Shaping a nanobody against an archaeal nucleotide-binding protein

The target was a nucleotide-binding protein from the Desulfurococcaceae, or possibly one domain of it. Its binding site combined basic residues on strands, a hydrophobic patch largely on helices, and an acidic loop residue.

Target sequence: MGRVVLDTSVVAKSVLAPPRYLERDIYKREIETRQKIRVILSLLEKMNYKVFFPKAGIIEVASVLKRSGMPREHVLKVVESLNNTFIVIDEDVVYDKALEVALTTAPSGFDTYFLALALLTDSLLVTDDKGMANQARRLRLNVIFVRETSTEEIRAKLLGQ

Starting nanobody: QVQLQESGGGLVQAGGSLRLSCAASGSTGRVYINDWDRQAPGKQRELVATIFSYDVLAYADSVKGRFTISRDNAKNTVYLQMNSLKPEDTAVYYCNARVKGERVPGRDYWGQGTQVTVSS

The predicted pose of the binder on its target:
Amino acid sequence: MGRVVLDTSVVAKSVLAPPRYLERDIYKREIETRQKIRVILSLLEKMNYKVFFPKAGIIEVASVLKRSGMPREHVLKVVESLNNTFIVIDEDVVYDKALEVALTTAPSGFDTYFLALALLTDSLLVTDDKGMANQARRLRLNVIFVRETSTEEIRAKLLGQ
Amino acid sequence: QVQLQESGGGLVQAGGSLRLSCAASGSTGRVYINDWDRQAPGKQRELVATIFSYDVLAYADSVKGRFTISRDNAKNTVYLQMNSLKPEDTAVYYCNARVKGERVPGRDYWGQGTQVTVSS
Repeated sequence: MGRVVLDTSVVAKSVLAPPRYLERDIYKREIETRQKIRVILSLLEKMNYKVFFPKAGIIEVASVLKRSGMPREHVLKVVESLNNTFIVIDEDVVYDKALEVALTTAPSGFDTYFLALALLTDSLLVTDDKGMANQARRLRLNVIFVRETSTEEIRAKLLGQ
Repeated sequence: QVQLQESGGGLVQAGGSLRLSCAASGSTGRVYINDWDRQAPGKQRELVATIFSYDVLAYADSVKGRFTISRDNAKNTVYLQMNSLKPEDTAVYYCNARVKGERVPGRDYWGQGTQVTVSS
């Protein structure tokens, strides 16, 4: 049974449409990225993947969604869905590994928890944040950097385990 | 290389307790992630609890406060203490060991399962 960690960028893009004001080439990339994220989520469900998520990440998602203009009631429904769908891991469980990661590659604070969780659970990390992907590679994690990974490669990674 | 043996399942009345054991044999001494999963008839397999070494990583919401996962590294055994059992806990319980190999990324090993039946 497969194991995955999704970061905030993937979760946020799964529920938000790209802003229409983006430059043309960037907008096209974001549309394609969102389509790939939907393929990923479908495959994770079909293959019954264990999806781990740090509890602090739920707060980060809520903040991102609210700042993007999502109504409060809708944000709360997304938060509820994450808690019901993902295996949510408390920070105290992740803390010691997160400190080790912080001292090894010095990622940003939230990135540290996602990277530590992927290490603790021996999970594939899925992100659309370049900084997160670079840190994951330095830690020798298996990673999908969504915008730079073809749909064919995504399928191979998720189905090949 | 690693073989898992579950034990401790059976029939119990609602409100009762059971303790499941999962003993590992074969290659040992590497970092283990251990899961207990369960599968009720006609349902998808779901995670019940997961532990890394001695650190509990998660419980399913439906079992929090009632079930406790623990590990005895000296005996290479993981346990699931199940208290305040409910009929909805009726399922086949599977243990897993995820072993990080020296030459291979993590590999899962599964036991054959043990039936837990909770009568009302």

Both chains were numbered sequentially, without an antibody numbering scheme. Initially, binder D35 and D37 formed salt bridges with target K50, and binder L47, F52 and L57 lay against target I87, L120 and V93, respectively. All structures and effects were computed predictions, unconfirmed by experiment. Each round changed the best binder so far, called the reference, and was compared with it.

The first round made R98I in CDR3, where the arginine formed a salt bridge with target D122 and packed against target R3 despite their like charges. The change was computed to be strongly unfavorable. No reliable complex emerged, suggesting that the salt bridge outweighed any repulsion.

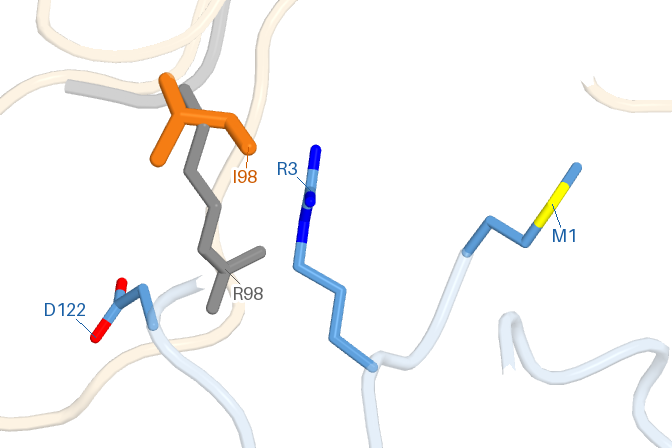
R98I near target M1, R3 and D122, with the old side chain gray, the new one orange and target residues blue. The close-ups each come from a single predicted structure, whose polar contacts are dashed; the discussion ignores those that don't recur across predictions.

Round 2 combined I33T in CDR1 with K100H in CDR3, replacing residues that rested on target T121 and D122, respectively. The pair was computed to be very unfavorable, and the binder's placement became uncertain. Reduced hydrophobic surface or positive charge might have mattered, but the two changes could not be separated.

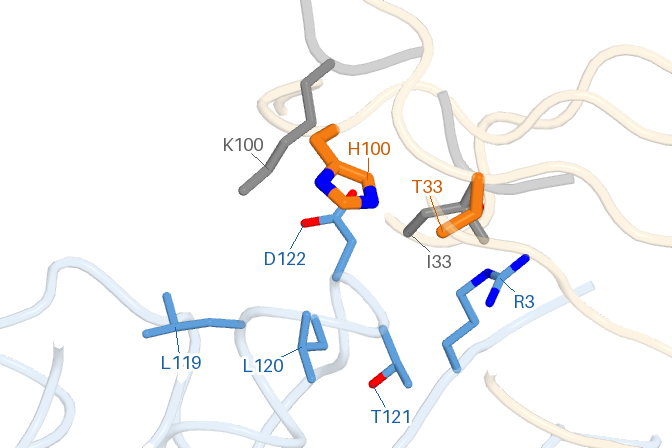
I33T/K100H near target T121 and D122.

D108R, in round 3, reversed the charge of a CDR3 residue that only grazed target M1. Its computed effect was highly unfavorable, with no dependable binding mode. So faint a contact did not explain this, although an added cation might have been repelled by target R3 and K50.

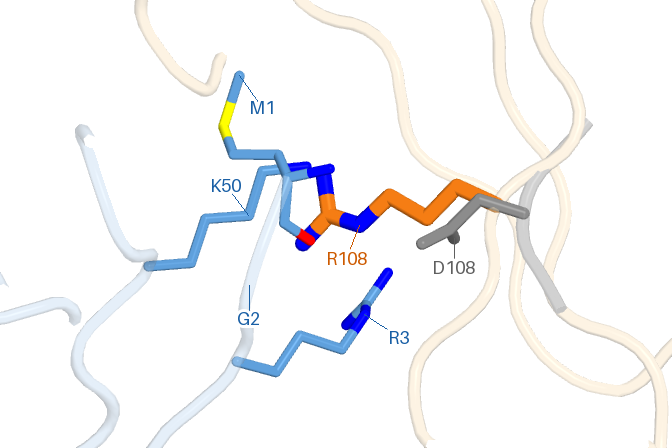
D108R with target M1, G2, R3 and K50.

Round 4 made D35N/R98H, altering both the CDR1 aspartate paired with target R3 and K50 and the arginine paired with target D122. This was computed to be unfavorable, and the complex was poorly defined. Both replacements were largely neutral, so weakened charge pairing was a plausible cause.

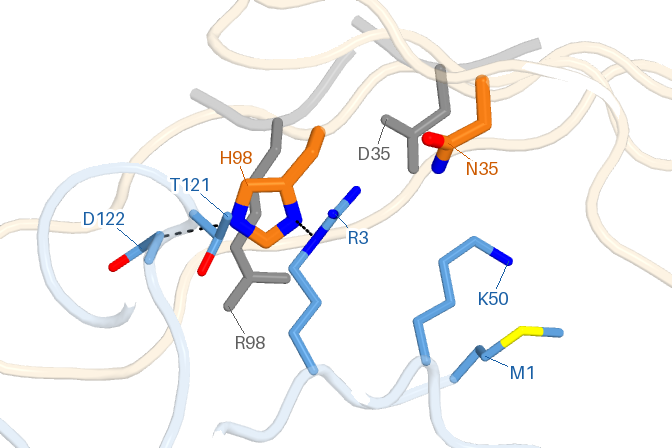
D35N/R98H near target R3, K50 and D122.

In round 5, D35W alone replaced that doubly bridged aspartate. The computed result was strongly unfavorable, again without a trustworthy structure. Tryptophan added bulk and, like asparagine, offered no negative charge to two basic neighbors that probably needed one.

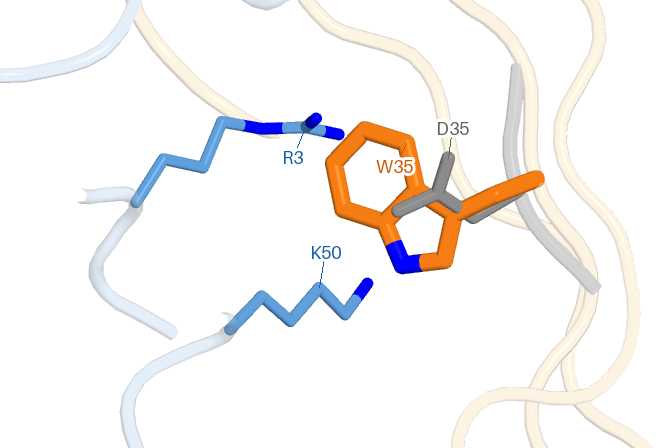
D35W beside target R3 and K50.

Round 6 introduced K100P where the lysine packed against target D122. The change was computed to be strongly favorable and entered the reference. Proline kept that contact, while the backbone of binder G101 gained a hydrogen bond to D122. Binder E102 formed a salt bridge with target R140, and binder R103 a backbone hydrogen bond with it. Since proline restricts backbone rotation, it probably held CDR3 in a shape suited to these contacts.

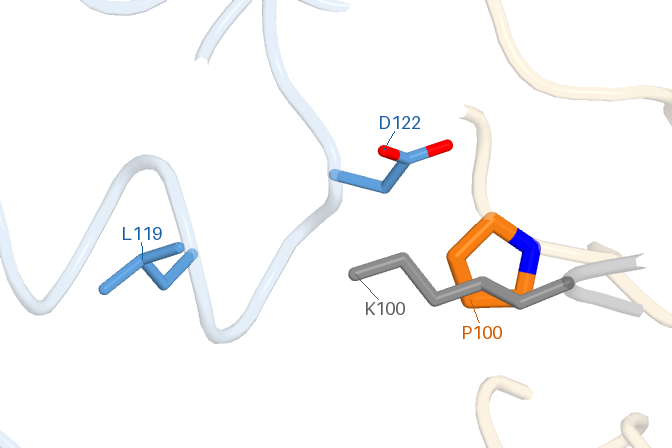
K100P near target L119 and D122.

Round 7 tested R98H by itself, where the arginine now both bridged to target D122 and hydrogen-bonded to its backbone. This was computed to be very unfavorable. Histidine hydrogen-bonded to target R3 and D122, but the salt bridge disappeared, as did both links to target R140. Hydrogen bonds from a shorter side chain apparently could not replace arginine's charge and reach.

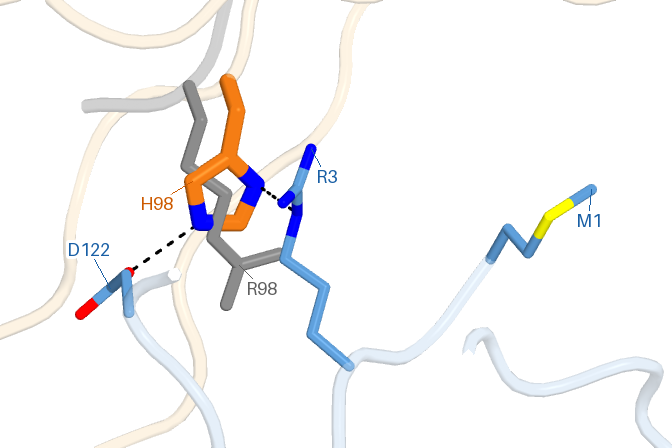
R98H with target M1, R3 and D122.

E102R, in round 8, replaced the CDR3 glutamate paired with target R140. The computed effect was unfavorable. The arginine found no lasting partner, as might be expected when an attractive pair becomes two positive charges.

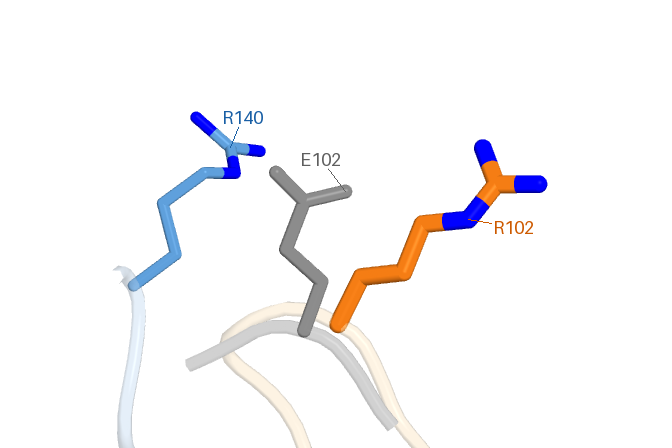
E102R beside target R140.

Round 9 made G101R/V104G in CDR3. The glycine had bonded through its backbone to target D122, and the valine had brushed target N142. Together the changes were computed to be unfavorable. Neither new residue held a contact, binder P100 left D122, and the R140 links vanished. The loop seemed to have lost its fit, though either change could have been responsible.

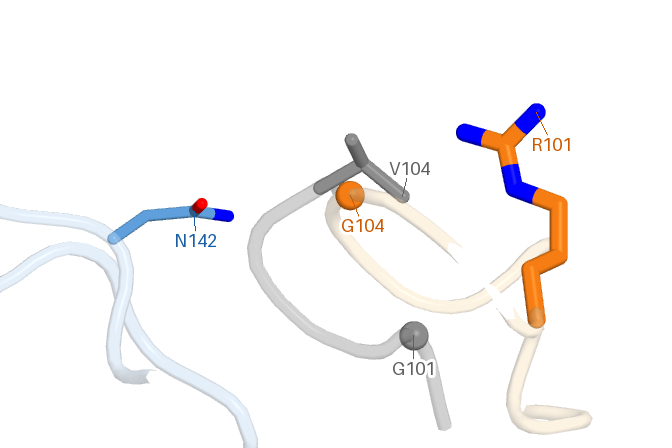
G101R/V104G near target N142.

In round 10, S53V changed a CDR2 serine with no persistent target contact. It was computed to be highly unfavorable. Valine made no such contact either, leaving the result unexplained by the interface.

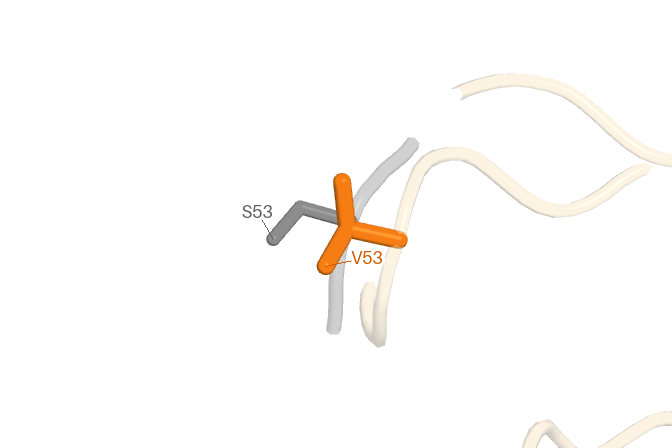
S53V, with no target residue close enough to be drawn.

Round 11 placed tyrosine at the arginine bridging to target D122, giving R98Y. The computed outcome was strongly unfavorable, and no reliable arrangement was found. Like isoleucine and histidine, tyrosine presumably lacked the positive charge needed there.

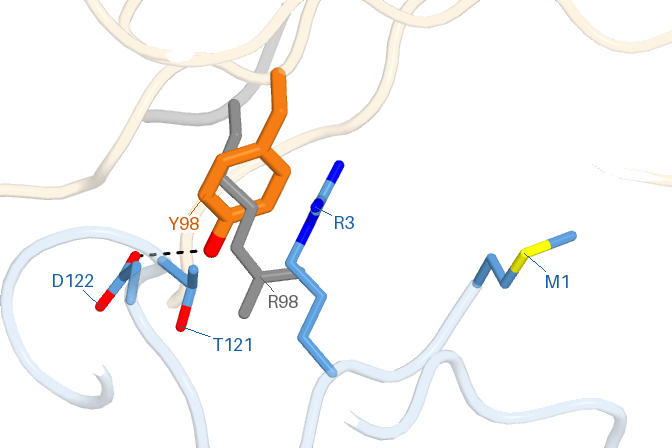
R98Y near target M1, R3, T121 and D122.

T50D, in round 12, altered a CDR2 threonine lightly touching target R3 and target F52. This was computed to be very unfavorable, leaving the binder's position in doubt. Although R3 offered an opposite charge, removing water from a carboxylate beside an aromatic ring may have cost too much.

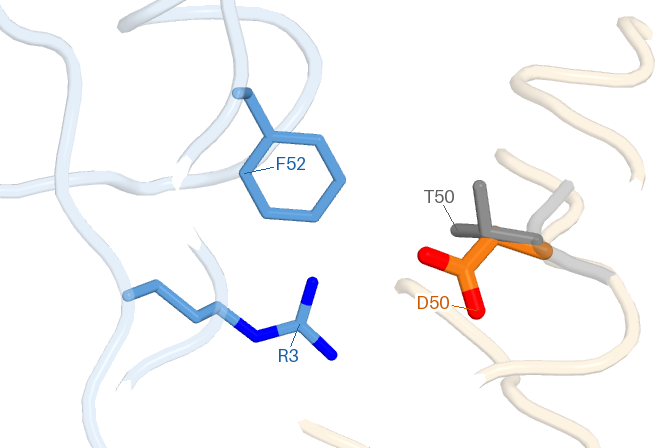
T50D beside target R3 and F52.

Round 13 made F52M/S53V in CDR2, where the phenylalanine lay on target L120 and the serine had no regular partner. The pair was computed to be favorable and was carried forward. The binder shifted, with M52 reaching target I89, L120 and T121, and V53 packing on L120 while forming a backbone hydrogen bond with it. Binder Y54 met target K97 and binder V56 met L120, although some earlier contacts were lost. Because S53V alone had been detrimental, the flexible methionine may have let the valine approach the target, but F52M was never tested separately.

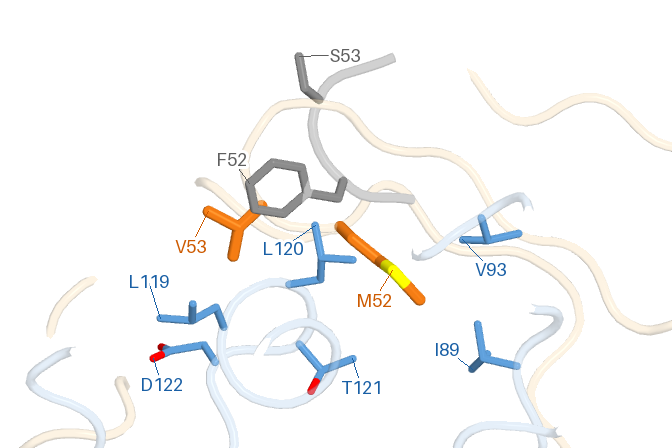
F52M/S53V with target I89, V93, L120 and T121.

Round 14 made R103G in CDR3, whose arginine by then had no stable target contact. The computed effect was favorable, and the change joined the reference. Glycine only skimmed target N142, but binder V104 gained packing on target Y49, G101 regained its bond to target D122, and R98 bonded to the backbone of target M1. A few contacts lapsed, including that of binder I33 with target T121. Glycine's backbone freedom probably helped the loop settle.

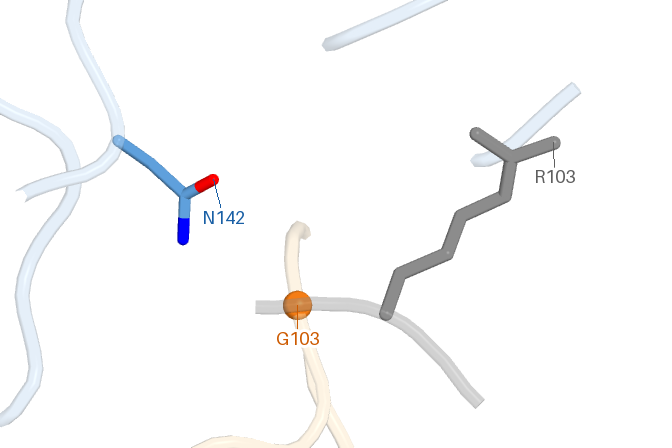
R103G near target N142.

In round 15, G103V replaced that glycine at the fringe of target N142. It was computed to be strongly unfavorable. The binder moved, valine found no steady partner, G101 lost its bond to target D122, and V104 left target Y49 and L124. Together with the arginine result, this suggested that the loop fitted best without a side chain here.

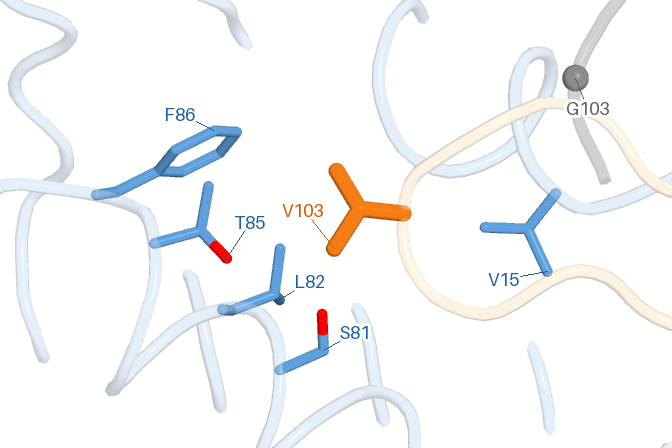
G103V with target V15, S81, L82, T85 and F86.

Round 16 made I33L at a CDR1 residue now only loosely touching target R3, L120, T121 and D122. The computed effect was highly unfavorable. Leucine packed on R3 and T121, but binder R98 lost its bond to target M1, and V104 left target N142 and K157. The altered branching may have won local packing at the expense of CDR3.

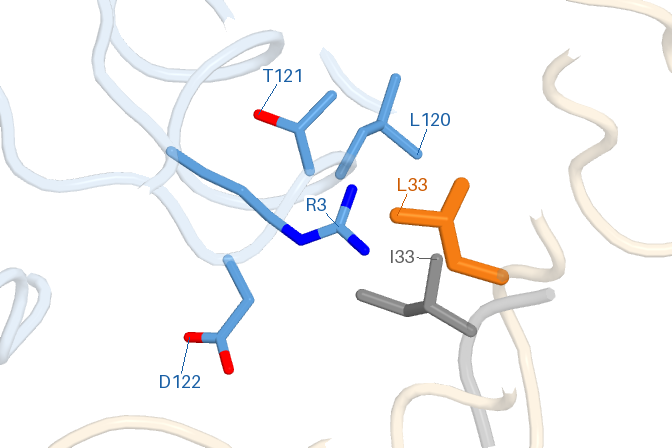
I33L among target R3, L120, T121 and D122.

V56L, in round 17, lengthened a CDR2 side chain resting on target V93 and L120. It was computed to be very unfavorable. Leucine kept both partners and some packing appeared elsewhere, but binder M52 lost target I89 and R98 lost its bond to target M1. The extra carbon possibly nudged the binder out of its fit.

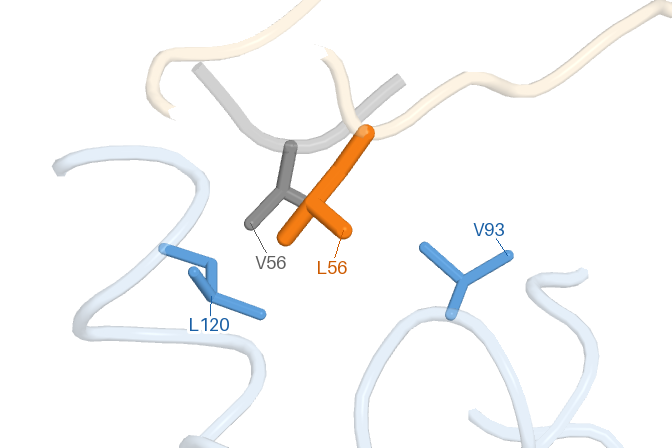
V56L against target V93 and L120.

The best design was therefore that of round 14, carrying F52M/S53V/K100P/R103G. It was computed to be far more favorable than the start, with a confidently predicted interface.

Final nanobody: QVQLQESGGGLVQAGGSLRLSCAASGSTGRVYINDWDRQAPGKQRELVATIMVYDVLAYADSVKGRFTISRDNAKNTVYLQMNSLKPEDTAVYYCNARVPGEGVPGRDYWGQGTQVTVSS

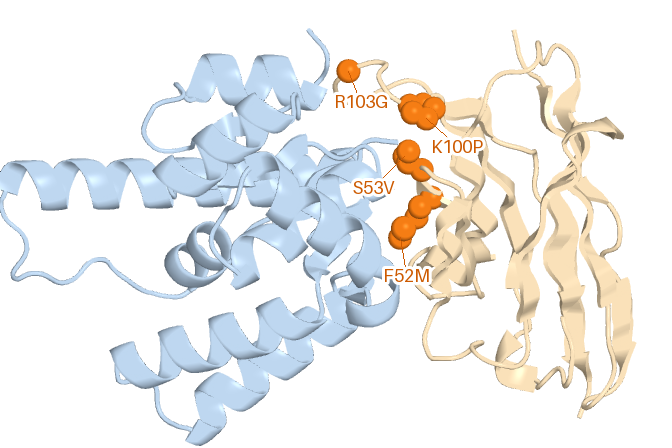
The final complex, with the target pale blue, the binder pale orange and side chains differing from the start as orange spheres.

Overall, the predictions favored complementary charges beside closely fitted hydrophobic packing. Binder D35 answered target R3 and K50, supported at K50 by the unvaried D37, while binder R98 answered target D122. The target's I89, V93 and L120 suited methionine at binder position 52 together with valines at 53 and 56, flanked by binder Y54 on target K97. In CDR3, the favored pattern was proline at 100 and glycine at 103, with G101 bonding to target D122 and V104 packing among target Y49, L124, N142 and K157. The predictions argued against removing the charges at binder positions 35 and 98, placing aspartate at 50 or arginine at 102 or 108, using valine at 103, or introducing valine at 53 while keeping phenylalanine at 52. Even conservative leucine replacements at 33 and 56 were disfavored, suggesting that side-chain shape mattered as well as hydrophobicity.